# Side-chain variants of a minibinder against a molybdopterin synthase subunit

Target, the molybdopterin synthase sulfur carrier subunit from Pseudomonadota: MNHAVRILYFASLREHVGIAEEDLRIDAGTTVHHLLERLRARDSTWAQALGPSQRIMVSVNQELARPETPLGAGDEVAFFPPVTGG

Starting binder, a helical miniprotein of 71 residues: PSEMEQAIIALKQIAGLTPIDKKHAEEISGSLSKAKTKKDRRALGKRTIKIAKELKSDDFWMLGVLIRQIP

In silico complex, binder last:
């Protein structure tokens, strides 16, 4: 079962987790929320970078996504910090 | 600030980076000012992300996603 997504990390998130991109297998029915939980569970660095106290924007195929957004094979998922006016 | 205001701020910041970044930022800014519909802004955002991939630019990539969100 090779359901894989391409994950991109931008800006301060890339620097925090130490990689710019990766491919990751997912199970059918995985949502953005499930993916975040898996990434947070890797170690304390990932838990801090993607933790619930962090304001993180997520896109799927270049559209901003919600926690319930389902993921499919070949999707591109990007994590990046919020764009603020300052 | 609104999504439009955030995009304008981001464009000004990008225009201060390199001459190549400035050229692309000015082109995108002009297209943004002419965009009349959400469909126009979504197309512009997609083009902006293509530019970001060519330039390997985090800034243009995030700008492109932001432009797509302008209501």
């Amino acid at each position: 079962m090779n359901h894989a997504v391409r994950i991109l990390y931008f800006a301060s998130l890339r620097e925090h987790v130490g990689i710019a991109e990766e491919d990751l297998r997912i199970d059918a029915g995985t949502t953005v929320h499930h993916l975040l939980e898996r990434l947070r569970a890797r170690d304390s660095t990932w838990a801090q970078a993607l933790g619930p106290s962090q304001r993180i924007m997520v896109s799927v195929n270049q559209e901003l996504a919600r926690p319930e957004t389902p993921l499919g094979a070949g999707d591109e998922v990007a994590f990046f910090p919020p764009v603020t006016g300052g | 600030p609104s999504e439009m205001e955030q995009a304008i701020i981001a464009l000004k910041q990008i225009a201060g980076l390199t001459p190549i970044d400035k050229k692309h930022a000015e082109e995108i800014s002009g297209s943004l000012s002419k965009a009349k519909t959400k469909k126009d802004r979504r197309a512009l955002g997609k083009r902006t992300i293509k530019i970001a991939k060519e330039l390997k630019s985090d800034d243009f990539w995030m700008l492109g996603v932001l432009i797509r969100q302008i209501p």

The target site includes a hydrophobic strand surface formed by F10, A78 and F80, bordered by A11 and R14. It extends over a partly polar loop, Q62 to L64, and the C-terminal tail around V83. The starting binder lays helix 4 across this site, with helix 3 beside the loop and helix 1 against the tail.

All structures and binding effects described here come from computation, and none is measured. Each round mutates the incumbent, the best design so far, and is judged against it.

## The target's Q62–L64 loop and tail

Round 1 combines Q6->R, R42->K and V65->W, which together are predicted to make the binder stick less tightly. In the incumbent, Q6 rests on target V83, R42 forms a salt bridge with target E63, and V65 lies against target L64 and F80. The variant cannot be placed reliably. Tryptophan may be too large for the valine's space, but no single mutation can be assigned the loss.

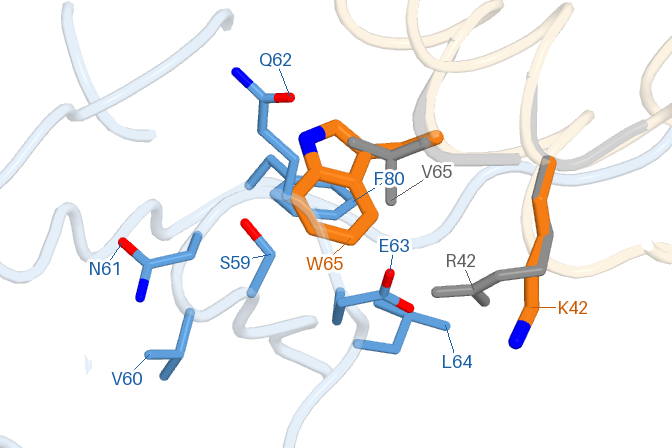
V65->W and R42->K laid onto the incumbent's pose near target Q62, E63, L64 and F80, with old side chains gray, new ones orange and target residues blue. The close-ups each come from a single predicted structure, whose polar contacts are dashed; the text goes by what most predictions agree on, which may be fewer bonds.

Round 2 tests Q6->M in helix 1, and the modelling indicates probably no real difference in affinity. The methionine lies against target M57, where the glutamine meets target V83, and binder V65 adds a contact with target S59. One packing partner seems to substitute for another. Q6 is retained.

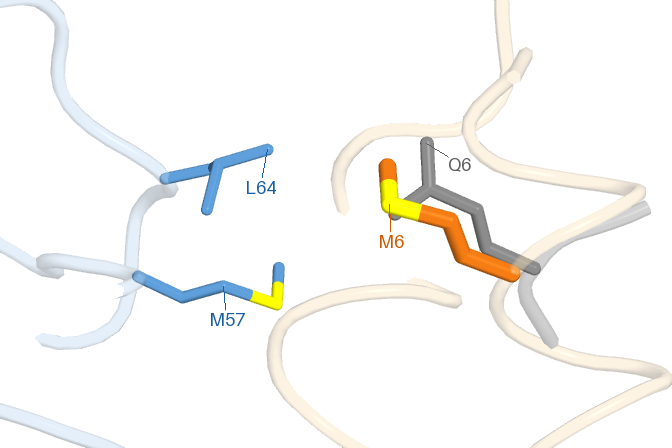
Q6->M beside target M57 and L64, with the old binder laid onto the new pose.

Once R68->N is made in round 3, the binder is expected to grip about as tightly as the incumbent. This helix 4 position loses its salt bridge with target E63 but still hydrogen-bonds to the backbone of target Q62. The charge appears dispensable here, perhaps because binder R42 also pairs with E63. The incumbent keeps R68.

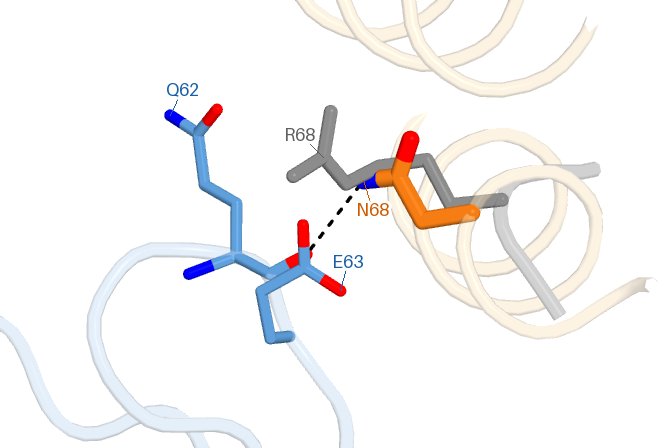
R68->N beside target Q62 and E63.

In round 4, the R68->Y variant underperforms the incumbent in predicted binding. Arginine engages the target's Q62 backbone and E63 carboxylate, whereas the tyrosine variant has no dependable bound pose. Since neutral asparagine is tolerated, a rigid ring fitting poorly against the loop is a likelier cause than the missing charge. The mutation is dropped.

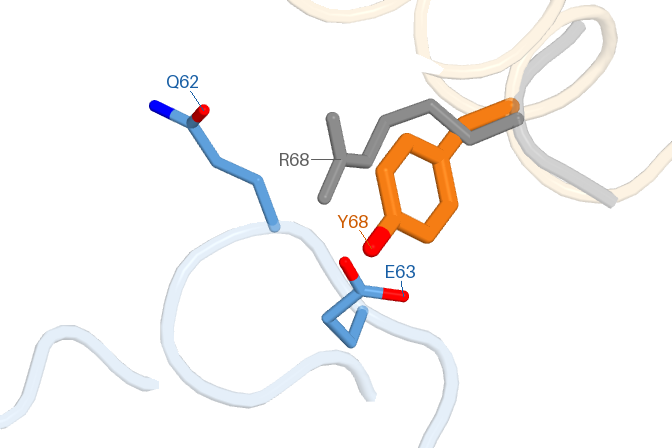
R68->Y laid onto the incumbent's pose, next to target Q62 and E63.

Round 5 introduces E3->L in helix 1, and the predicted consequence for complex formation is a gain. The glutamate has no lasting contact with the target. Leucine grazes target L64, and binder Q69 acquires a hydrogen bond to target E63. A nonpolar side chain plausibly suits L64 better, and removing a negative charge near an acidic loop may also help. L3 is carried forward.

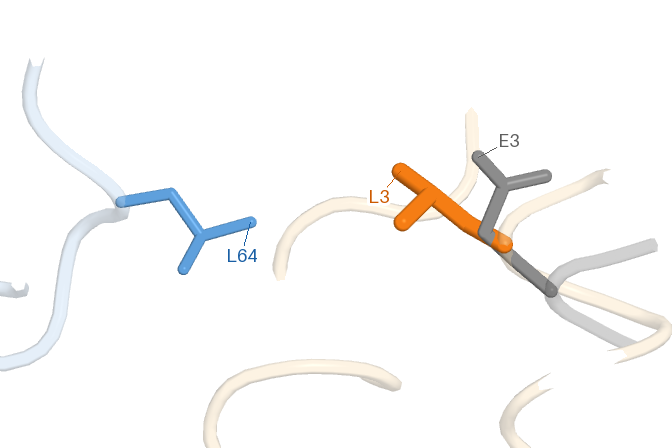
E3->L beside target L64.

Round 6 makes R68->F, for which much weaker binding is computed. The arginine's polar contacts with target Q62 and E63 give way to a complex with no well-defined arrangement. Phenylalanine is bulky and its side chain cannot form ordinary hydrogen bonds. Together with the tyrosine result, this suggests that aromatic rings suit this polar edge poorly. R68 stays.

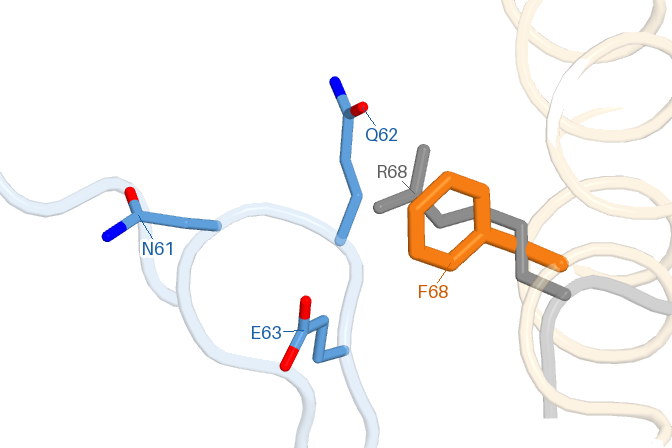
R68->F near target N61, Q62 and E63.

Put simply, Q69->N in round 7 is predicted to make the binder stick far more tightly. Both amides, at the end of helix 4, lie against target E63 and L64. Glutamine hydrogen-bonds to target E63, while asparagine, one methylene shorter, bonds to the backbone of target Q62 and L64. Elsewhere, binder L3 settles onto target L64, binder Q6 bonds to the target V83 backbone, and binder R68 adds a hydrogen bond to target Q62. The shorter amide seems to match the loop's main chain and let both helices seat better. This variant becomes the incumbent.

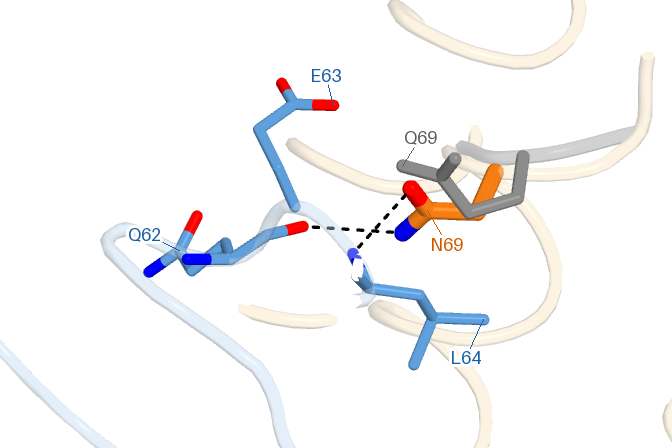
Q69->N against target Q62, E63 and L64.

Round 8 tests Q6->Y, and the prediction reads as a large loss in affinity. Tyrosine still touches target V83 but lacks the glutamine's hydrogen bond to its backbone. A new contact between binder L66 and target M57 does not compensate. The amide probably helps hold the target's tail in a way the ring cannot, and Q6 remains.

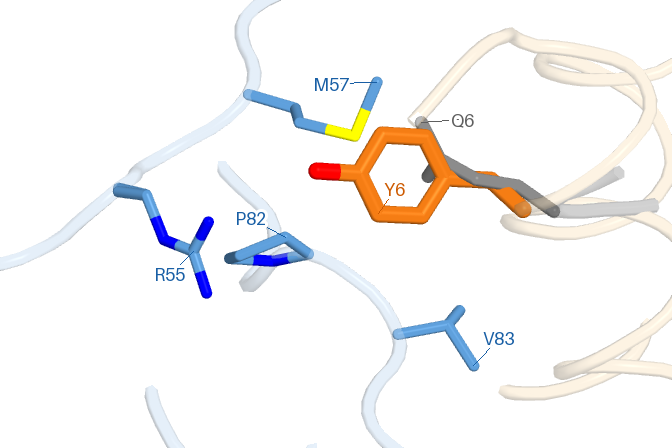
Q6->Y among target R55, M57, P82 and V83.

With N69->R in round 9, the binder is expected to grip much more loosely than the incumbent. Asparagine bonds to the backbone of target Q62 and L64, and no trustworthy pose emerges with arginine. Although a positive charge might seem to complement target E63, the long side chain likely cannot reproduce that close fit. N69 is kept.

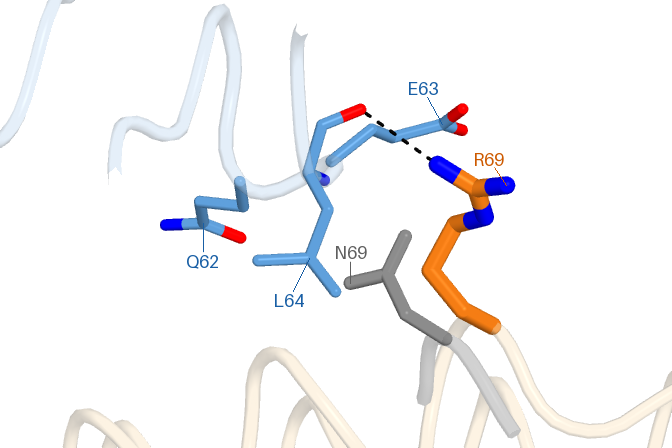
N69->R beside target Q62, E63 and L64.

## The strand surface and the rim of the site

Round 10 combines D40->G, G45->A and M62->I, and the variant's modelled binding outperforms the incumbent's. Positions 40 and 45, in helix 3, make no persistent target contact before or after. In helix 4, isoleucine keeps the methionine's contacts with target F10 and F80 but gives up target A11, against which binder D58 now rests. Binder R68 loses its added hydrogen bond to target Q62 while keeping the backbone one. The branched isoleucine may fit the aromatic surface well, and alanine may steady helix 3, but the contributions are not separated. All three mutations are carried forward.

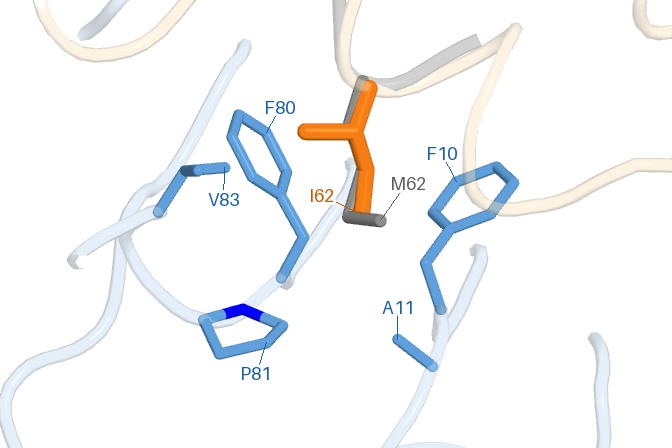
M62->I among target F10, A11, F80, P81 and V83.

In round 11, R42->K makes no appreciable difference to predicted complex formation. The salt bridge from helix 3 to target E63 dwindles to a glancing contact. Binder R68 moves against E63 and loses its hydrogen bond to the target Q62 backbone. The polar contacts around this loop appear able to rearrange at little cost. The incumbent keeps R42.

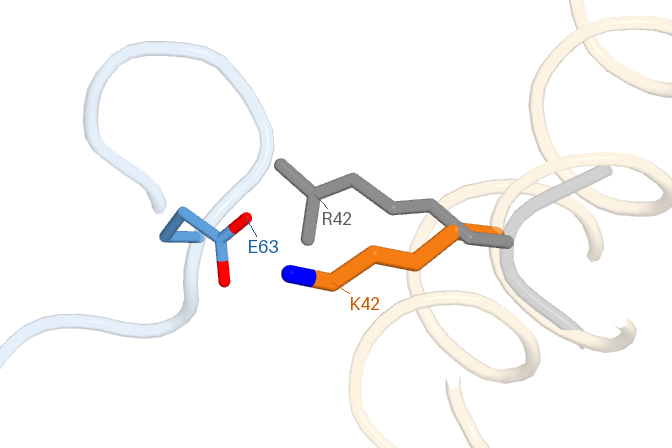
R42->K beside target E63.

Round 12 places P1->L at the binder's N-terminus, and computed binding is essentially unaltered. Proline only brushes target V83, while leucine lies against target T84. Contact between two chain ends, both probably mobile, may be worth little. The mutation is not adopted.

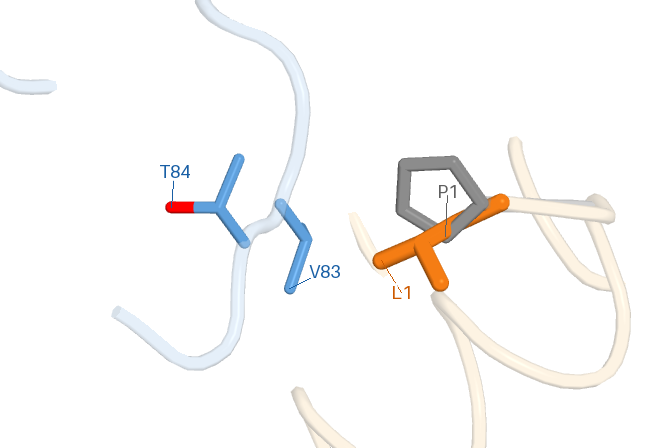
P1->L near target V83 and T84.

Round 13 applies Q6->Y to the current incumbent, and the binder is predicted to stick less tightly. As in round 8, contact with target V83 survives, the backbone hydrogen bond disappears, and binder L66 meets target M57. Binder I9 also loses touch with target T84. The repeated loss supports a role for the glutamine in positioning the tail, and Q6 stays.

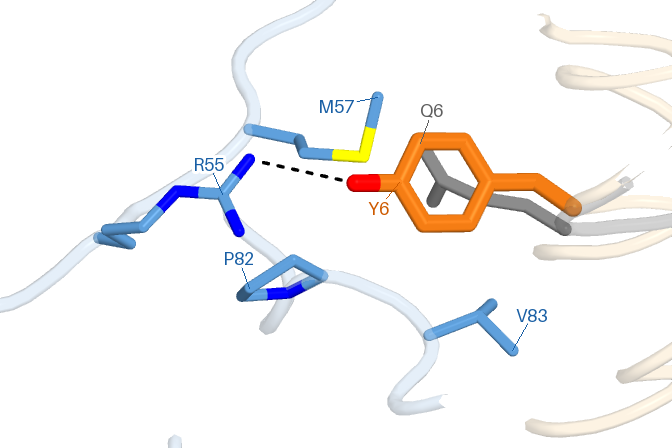
Q6->Y with target R55, M57, P82 and V83.

For D58->G in round 14, the modelling suggests probably no real change in affinity. The aspartate, early in helix 4, contacts target F10 and A11, hydrogen-bonds to the A11 backbone and forms a salt bridge with target R14. Glycine merely skims F10, while binder W61 gains a contact with target L8. The contacts alone do not explain so small an effect, though exposed polar pairs often repay little more than the cost of shedding water. D58 is retained.

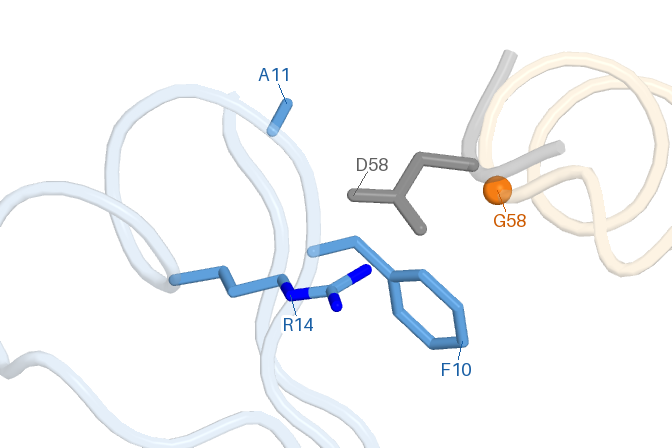
D58->G near target F10, A11 and R14.

Once I49->V is made in round 15, the expected grip is about the same as the incumbent's. The smaller helix 3 side chain scarcely reaches target Q62, on which isoleucine rests, and binder R68 loses its bond to that residue's backbone. These peripheral contacts seem to contribute little. The incumbent keeps I49.

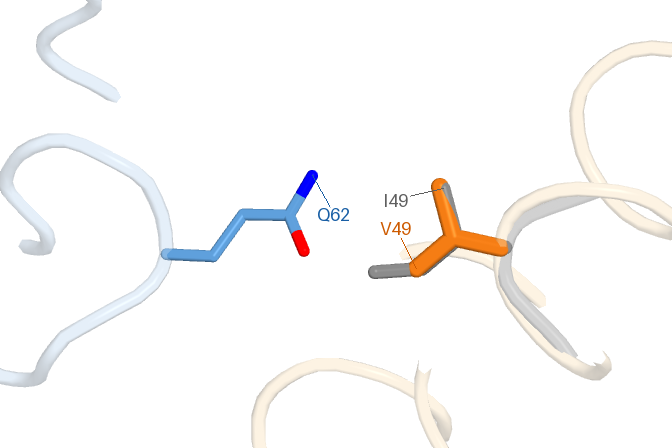
I49->V beside target Q62.

## The binding face of helix 4

In round 16, the I62->L variant falls far short of the incumbent in predicted binding. Leucine contacts target F10 and F80 as isoleucine does, but its neighbours suffer. Binder D58 loses its packing and backbone hydrogen bond with target A11, and binder W61 comes away from target F80. Moving the side-chain branch may shift how the helix sits on the strands. Because D58->G is tolerated, altered aromatic packing is the likelier cause. I62 remains.

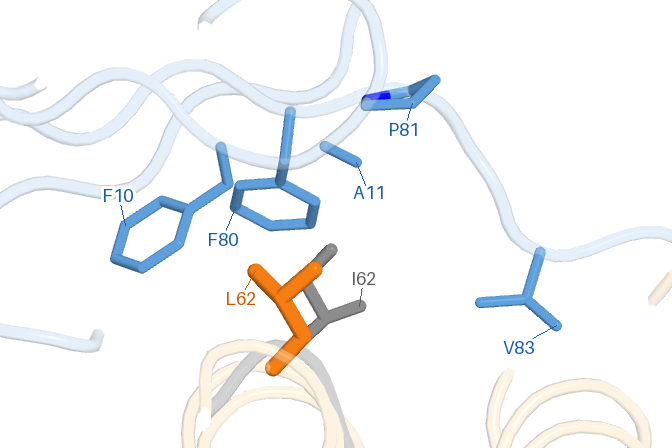
I62->L among target F10, A11, F80, P81 and V83.

Round 17 combines Q6->I, W61->V and I62->Y, and the predicted consequence for complex formation is a large loss. In the incumbent, Q6 bonds to the target V83 backbone, W61 covers target F10, A78 and F80, and I62 meets the same phenylalanines. The variant finds no convincing pose. Removing the amide, shrinking the tryptophan and crowding position 62 could each contribute, and none of the mutations is kept.

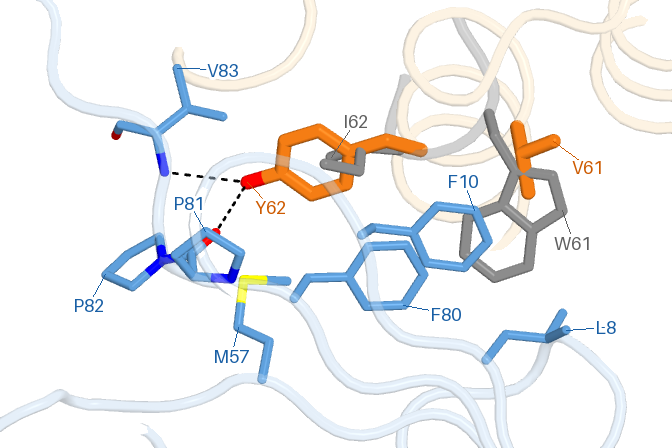
I62->Y and W61->V near target L8, F10, M57, F80 and V83.

Round 18 makes L66->Q, R68->S and N69->L, for which far weaker binding is computed. In the incumbent, L66 lies on target V83, while R68 and N69 engage the target's Q62–L64 loop. The variant's placement is uncertain. It puts a polar group at a hydrophobic contact and removes the amide that bonds to the loop backbone. Both are plausible costs, but the mutations are not tested singly. The incumbent stands.

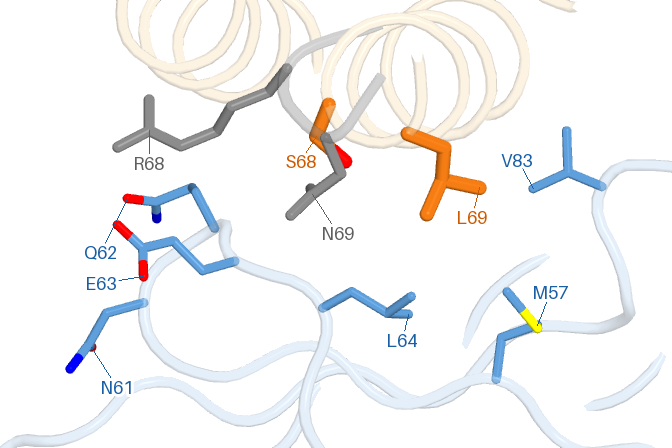
N69->L and R68->S near target Q62, E63, L64 and V83.

## The whole interface

The best design overall comes from round 10. It carries E3->L, D40->G, G45->A, M62->I and Q69->N, has a confidently modelled interface, and is predicted to bind far better than the starting binder.

Its sequence is: PSLMEQAIIALKQIAGLTPIDKKHAEEISGSLSKAKTKKGRRALAKRTIKIAKELKSDDFWILGVLIRNIP

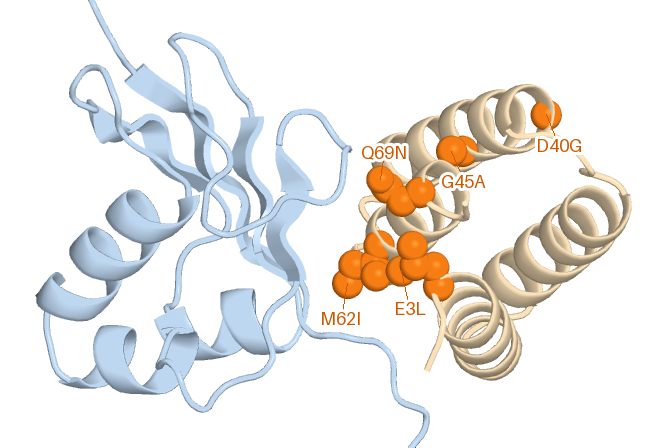
The whole final complex, with the target pale blue, the binder pale orange and side chains that differ from the start shown as orange spheres.

The predictions favor a binder that joins closely fitted hydrophobic packing to hydrogen bonds with the target's backbone. On the strand surface, they favor binder W61 and I62 over target F10 and F80, with a compact V65 alongside, although positions 61 and 65 are varied only in combinations. At the target's Q62–L64 loop, the clearest preference is for a short amide at binder position 69, supported by a nonpolar L3. At the tail, binder Q6 bonds to the backbone of target V83, while binder I9, A10 and L66 pack around that residue.

The rim appears more forgiving: R42->K, I49->V, D58->G and R68->N each leave predicted binding about the same, so no single salt bridge looks essential. The predictions argue against aromatic rings at binder position 68, tyrosine at 6, arginine at 69 and leucine at 62, where side-chain shape seems to matter even when size and hydrophobicity are preserved.